The site on this bacterial putative endonuclease poses a problem of mixed chemistry. Two tryptophans and a few aliphatic side chains form a largely helical, nonpolar patch, with arginines at one end and glutamates at the other. A binder has to cover the greasy middle while accommodating charged groups that are costly to strip of water.

The target sequence is: MSNHSYWVYIVASGPSGWLYVGMTNDLIRRIGEHKHGQVDGYSRERGTDQLVWYEHHRYVDQAILREKRIKRWLRPWKFALIEEMNPQWADLYGGLMHFGDDKRTVATLHPK

The starting design, a 63-residue minibinder that meets the site with two helices, is: SDEDEIKLAALQKRLAALFGEKASVRAQMAAVGGGPRYEELAEERRRILRQVIKTMRQITALQ

Predicted starting complex, target first:
Amino acid sequence: MSNHSYWVYIVASGPSGWLYVGMTNDLIRRIGEHKHGQVDGYSRERGTDQLVWYEHHRYVDQAILREKRIKRWLRPWKFALIEEMNPQWADLYGGLMHFGDDKRTVATLHPK
Amino acid sequence: SDEDEIKLAALQKRLAALFGEKASVRAQMAAVGGGPRYEELAEERRRILRQVIKTMRQITALQ
């Protein structure tokens, strides 16, 4: 049986900016799509292309439920989630690209 | 259920208090601007944020 990875993530237009919540099985590719305006009209129009938070899930049903719950949260709740992990609102994408070829190294880059 | 409604109200009150505390710490951080006291406040703010997230998860679980 193969192991699967699912990611719930938040992209922002900048610190305290517009937010987009999504889910994917390929985080590096999905954030690249956001950066090229290729996900949807809301994300493209708002410029939500900076990865500010993400969370790994082994099971797709857990990731789906988590994404749906976070999407419904009020903006201050999403900010709290982001700021606990990423107080500076740094774009976390560069770290994924730098260490994306070594899965063990990627695991050590996660803030938790 | 009525029990769940009582829990939800209590959690929402606690969450509001935690957000107020978080805002107070952030204001103190802005006034200090940097240095060892700022770092102490930043750690306190992160501790409060962990309690906010825990409370948010509890509220979400009741809905």
């Amino acid at each position: 049986m193969s192991n699967h990875s699912y990611w719930v993530y938040i992209v922002a237009s900048g610190p305290s900016g517009w937010l987009y919540v999504g889910m994917t099985n390929d985080l590096i590719r999905r954030i690249g799509e956001h950066k090229h305006g290729q996900v949807d009209g809301y994300s493209r129009e708002r410029g939500t292309d900076q990865l500010v938070w993400y969370e790994h899930h082994r099971y797709v049903d857990q990731a789906i439920l988590r994404e749906k719950r976070i999407k419904r949260w009020l903006r201050p709740w999403k900010f709290a989630l982001i700021e606990e992990m990423n107080p500076q609102w740094a774009d976390l994408y560069g770290g994924l690209m730098h260490f994306g070829d070594d899965k063990r190294t990627v695991a050590t880059l996660h803030p938790k | 259920s009525d029990e769940d409604e009582i829990k939800l109200a209590a959690l929402q009150k606690r969450l509001a208090a935690l957000f107020g505390e978080k805002a107070s710490v952030r204001a103190q951080m802005a006034a200090v601007g940097g240095g060892p006291r700022y770092e102490e406040l930043a750690e306190e703010r992160r501790r409060i944020l962990r309690q906010v997230i825990k409370t948010m998860r509890q509220i979400t679980a009741l809905q």

Every structure and every verdict on binding here comes from computation, not experiment. Edits are always to the binder, and each variant is compared with the parent sequence, meaning the best design up to that point.

## Variant 1: L49H+T60L

With L49H+T60L, both in helix 2, the design is predicted to bind much more weakly. In the parent sequence, L49 lies against target A80, E83 and E84, while T60 touches target R69 and hydrogen-bonds to W73. The variant has no reliable bound structure. A polar ring in place of leucine could spoil the packing, and leucine at 60 has no hydroxyl to offer, but the two effects cannot be separated.

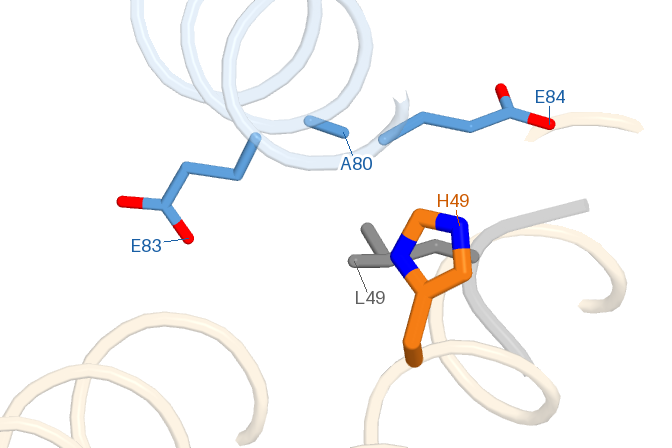
L49H beside target A80, E83 and E84, with the old side chain in gray, the new one in orange and target residues in blue. Each close-up shows one of several predicted models, with close polar atoms joined by dashes; a bond that most other predictions lack is treated as absent in the text.

## Variant 2: R57K

R57K, in helix 2, is predicted to bind more weakly. Binder R57 sits close to target R66, one positive charge beside another. Lysine keeps that repulsion while giving up the broad guanidinium group. The variant cannot be placed with confidence, and the old contacts do not explain why lysine fares worse.

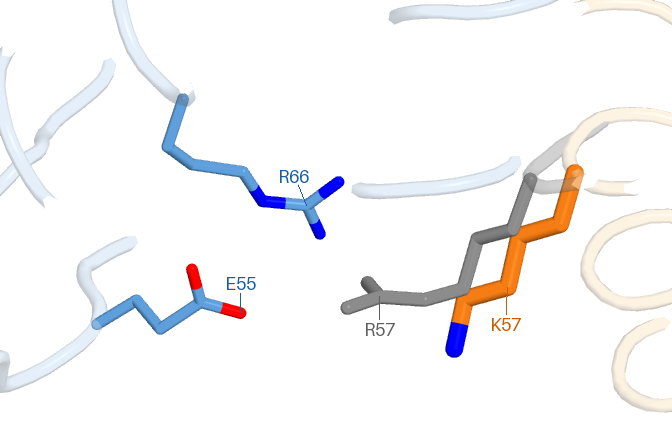
R57K with target E55 and R66.

## Variant 3: R45Y+L49M

The helix 2 pair R45Y+L49M is predicted to bind far more weakly. Tyrosine cannot reproduce the salt bridge from binder R45 to target E83, and methionine puts a more flexible chain where L49 covers target A80, E83 and E84. With no dependable model of the complex, either edit could be responsible.

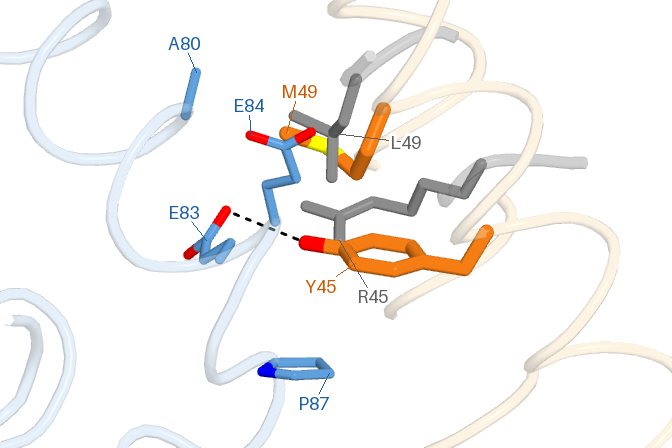
R45Y and L49M near target A80, E83, E84 and P87.

## Variant 4: M56F

M56F alone gives a design predicted to bind much more weakly. Binder M56, in helix 2, rests against target W73 and W77. An aromatic ring might seem a natural partner for two indoles, yet no convincing bound arrangement emerges. The likely reading is that phenylalanine is too wide and rigid for this space.

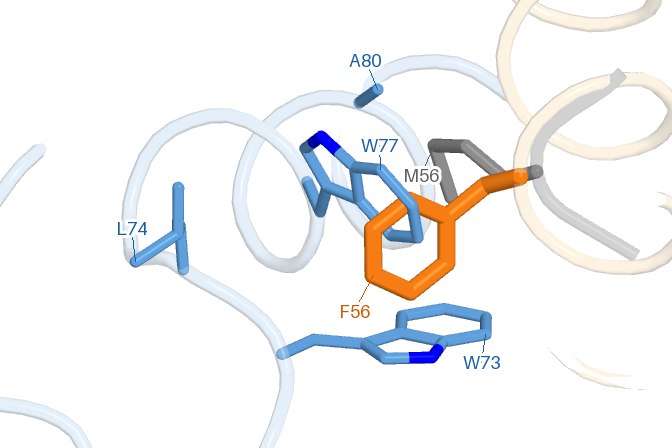
M56F laid onto the pose of the parent sequence, with target W73, L74, W77 and A80.

## Variant 5: R46Y

The R46Y variant is predicted to bind more weakly. Binder R46, in helix 2, only grazes target E84, so there is little direct contact to lose. Where the tyrosine would sit is uncertain, though a stiff ring may suit this polar edge less well than a flexible chain.

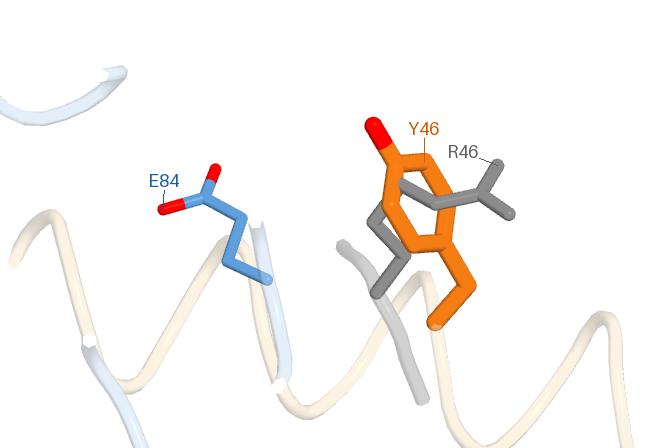
R46Y next to target E84.

## Variant 6: L49R+T60E

Together, L49R+T60E yield a design predicted to bind far more weakly. The charges look complementary on paper, since binder L49 lies on target E83 and E84 and binder T60 on target R69. However, leucine also covers target A80, and threonine hydrogen-bonds to target W73. The variant finds no well-defined position, which suggests that matching charges does not make up for the lost fit at one or both sites.

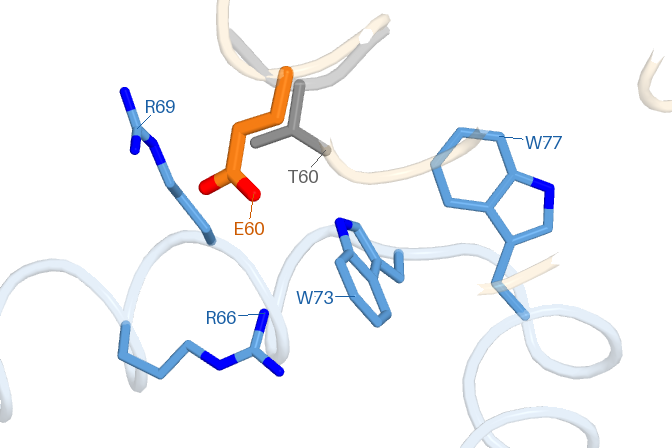
T60E superimposed on the pose of the parent sequence, with target R66, R69, W73 and W77.

## Variant 7: R46V

With R46V, the binder is predicted to bind much more weakly. Losing the marginal contact between R46 and target E84 hardly accounts for so large an effect, and the new complex is too uncertain to inspect. Valine is short, nonpolar and a modest helix former, any of which could matter here.

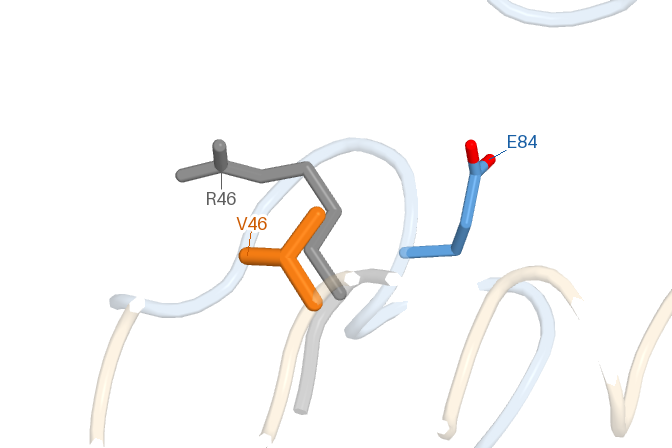
R46V alongside target E84.

## Variant 8: G35S+T60S

G35S+T60S is predicted to bind far more weakly. Binder G35 lies in the loop between the helices and has no persistent contact with the target. Serine at 60 keeps a hydroxyl but lacks the methyl group that may help threonine sit against target R69. Without a trustworthy structure, lost packing and a disturbed loop both remain possible.

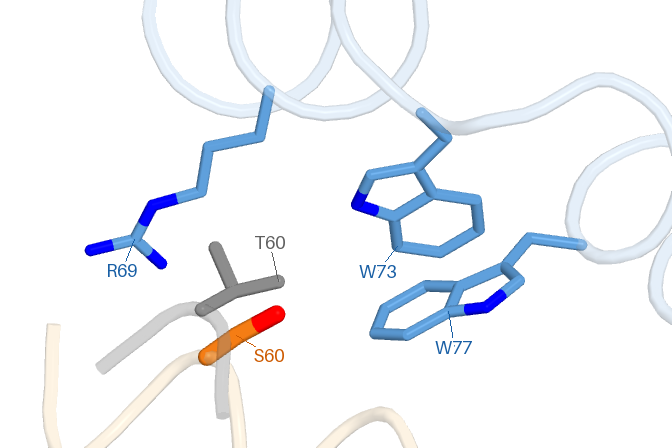
T60S with target R69, W73 and W77.

## Variant 9: L15F+R45M

The design carrying L15F+R45M is predicted to bind much more weakly. Binder L15, in helix 1, leans on target W77, where phenylalanine may crowd the indole. Methionine at 45 meanwhile removes the charge that pairs with target E83. The binding mode is unresolved, and neither edit can be singled out.

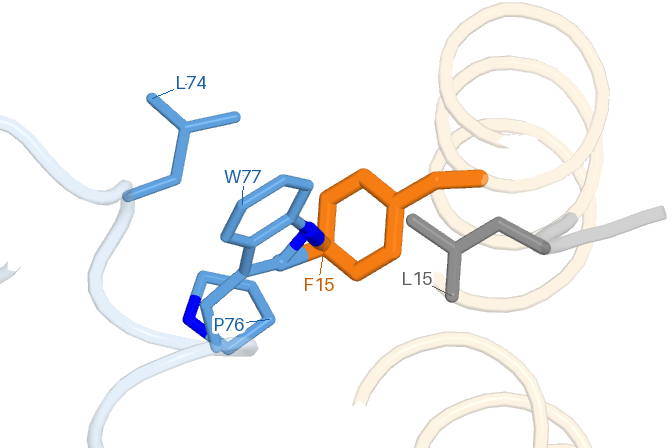
L15F near target L74, P76 and W77.

## Variant 10: R46Q

R46Q is predicted to bind much more tightly. Where arginine only brushes target E84, glutamine hydrogen-bonds to the backbone of target E83 and E84 and rests against P87 in the following loop. Its amide seems to have the reach and geometry to engage the end of the target helix, which tyrosine and valine would lack.

Binder I53 also picks up contact with target A80. The gain comes even though binder R45 loses its salt bridge to target E83 and binder T60 its hydrogen bond to target W73, so neither link appears indispensable. R46Q is carried forward.

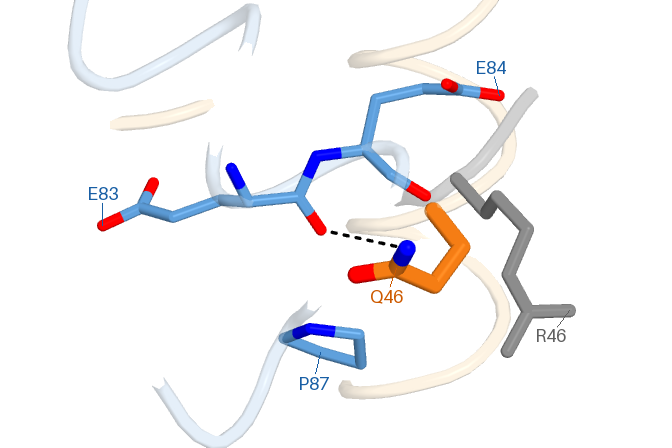
R46Q with target E83, E84 and P87.

## Variant 11: F19W+I53Y

Once F19W+I53Y is added, the design is predicted to bind far more weakly. Binder F19, in helix 1, covers target P76, W77 and A80, and binder I53, in helix 2, meets target A80, L81 and E84. Both edits enlarge side chains in the middle of the interface. Overpacking is a plausible cause, though there is no reliable complex to confirm it.

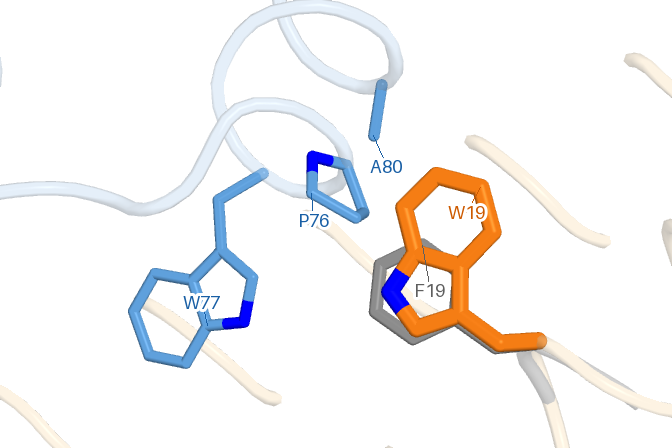
F19W laid onto the pose of the parent sequence, with target P76, W77 and A80.

## Variant 12: M56I

The M56I variant is predicted to bind more tightly. Isoleucine touches the same target residues as methionine, W73 and W77, while binder I59 loses its contact with W77. The contacts alone therefore do not explain the gain. A compact nonpolar chain may settle against the indoles with less freedom to lose than methionine and less bulk than phenylalanine. M56I joins R46Q in the parent sequence.

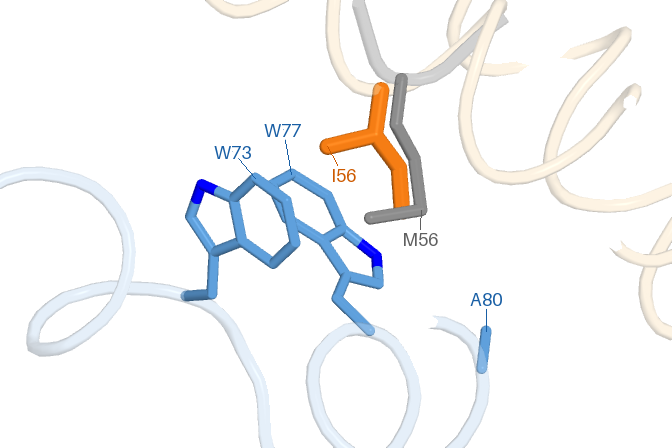
M56I beside target W73, W77 and A80.

## Variant 13: F19I+R57K

F19I+R57K is predicted to bind much more weakly. Isoleucine removes the flat ring that binder F19 spreads over target P76, W77 and A80. Binder R57 now forms a salt bridge with target E55, though it remains near target R66, and no credible structure shows what lysine does instead. R57K is unfavorable by itself in the starting design, so the loss cannot be assigned to F19I alone.

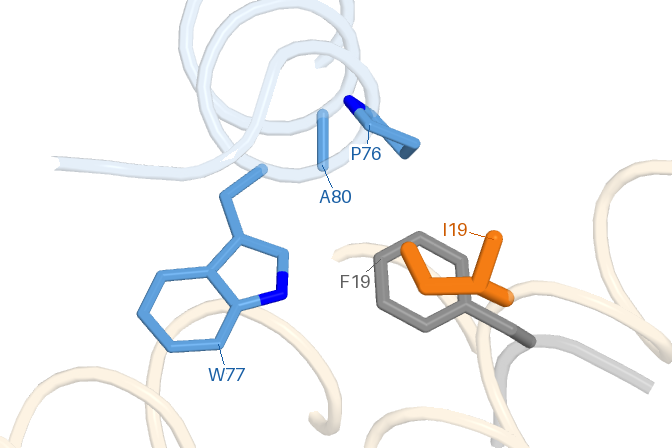
F19I with target P76, W77 and A80.

## Variant 14: T60Y

With T60Y, the design is predicted to bind far more weakly. In the parent sequence T60 rests on target R69, and the tyrosine contacts both R69 and target W73. That added contact does not explain the loss. Perhaps the large ring fits between these residues only at a cost to the surrounding interface.

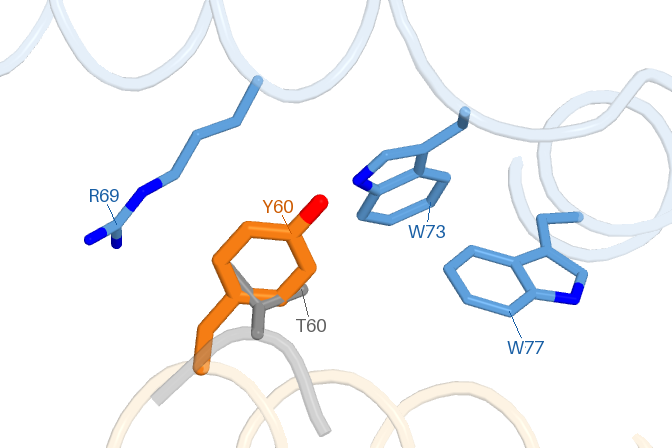
T60Y among target R69, W73 and W77.

## Variant 15: I53R+T60Y

The combination I53R+T60Y is predicted to bind much more weakly. Binder I53 lies against target L81 and E84, so arginine would bring a charge next to a leucine as well as a glutamate. No clear docking arrangement results. Since T60Y already causes a large loss on its own, this variant says little about arginine at 53.

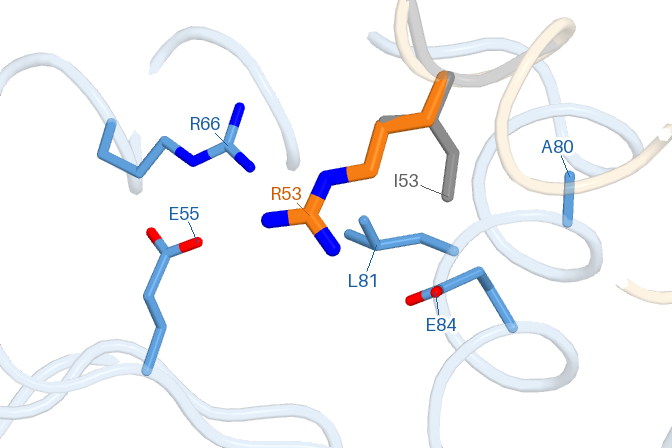
I53R superimposed on the pose of the parent sequence, with target E55, R66, A80, L81 and E84.

## Variant 16: V52I+R57E

V52I+R57E, both in helix 2, is predicted to bind more tightly. Glutamate at 57 gives up arginine's salt bridge to target E55, but turns the repulsion with target R66 into a salt bridge and also lies against target W73. Position 52 only skims target A80, whether as valine or isoleucine. Elsewhere, binder R50 gains a salt bridge to target E84, and binder T60 recovers its hydrogen bond to target W73.

The contacts point toward the charge reversal, but no variant separates the two edits. Both pass into the parent sequence.

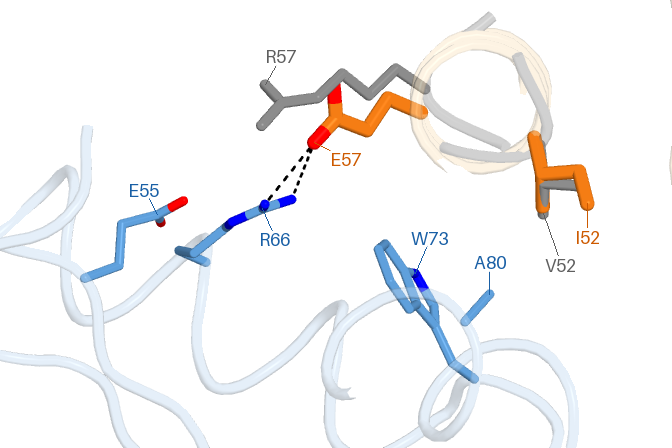
V52I and R57E with target E55, R66, W73 and A80.

## Variant 17: I56T

I56T is predicted to bind more weakly. Threonine keeps isoleucine's contact with target W77 but loses W73. Binder I52 now settles on target A80, while binder Q46 loses its hydrogen bond to the backbone of target E83. A hydroxyl is probably a poor match for this nonpolar spot between the indoles.

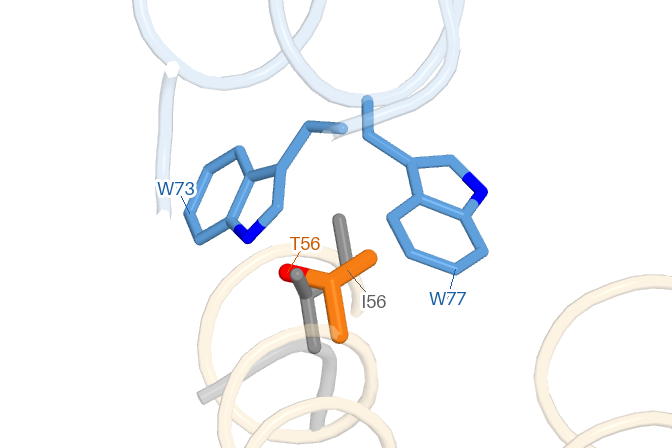
I56T next to target W73 and W77.

## Variant 18: I56A

The I56A variant is predicted to bind about as tightly as the parent sequence. Alanine still touches target W73 and W77, and binder I52 and I59 gain contacts with target A80 and W77, respectively. These neighbors may compensate for the missing bulk, which suggests that threonine's problem is polarity more than size. The parent sequence keeps I56.

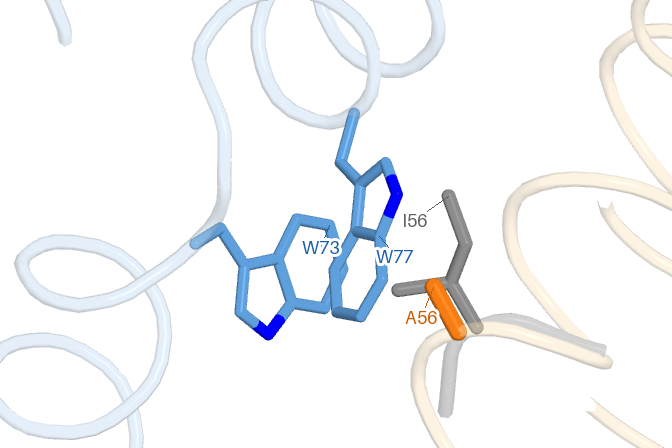
I56A next to target W73 and W77.

## What this target wants from a binder

The best design overall is variant 16, which carries R46Q+V52I+M56I+R57E. It is predicted to bind much more tightly than the starting design, and its interface is modelled with confidence.

Its sequence is: SDEDEIKLAALQKRLAALFGEKASVRAQMAAVGGGPRYEELAEERQRILRQIIKTIEQITALQ

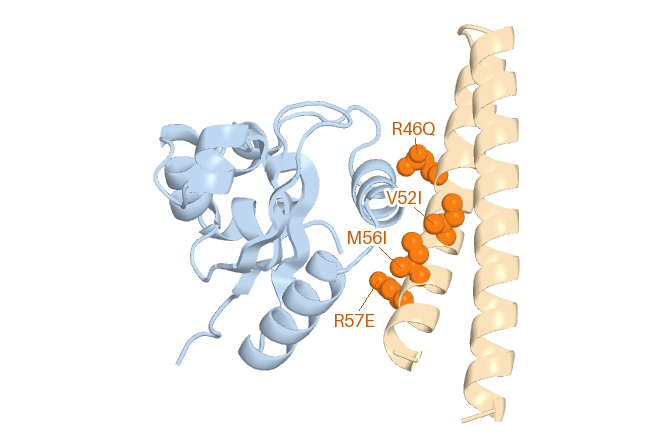
The whole final complex, with the target in pale blue, the binder in pale orange and the side chains that differ from the start as orange spheres.

The predictions favor a closely fitted nonpolar center. Binder L15 and F19 cover target W77, with F19 also reaching P76, while binder L49 and I53 share the surface formed by target A80, L81, E83 and E84. These four positions are changed only in paired edits, so their individual preferences are less certain. Binder position 56, against target W73 and W77, does best with a compact nonpolar residue, either isoleucine or alanine.

Around that center, they favor well-placed polar groups. The clearest case is glutamine at binder position 46, bonding to the backbone of target E83 and E84. Binder K22 and R50 pair with those same two glutamates. At the other end, binder E57 pairs with target R66, and the small T60 sits against target R69 while hydrogen-bonding to W73.

The predictions argue against phenylalanine or threonine at binder position 56, tyrosine or valine at 46, tyrosine at 60 and lysine at 57, beside the target's arginine. More tentatively, they also discourage adding bulk or charge to the nonpolar center.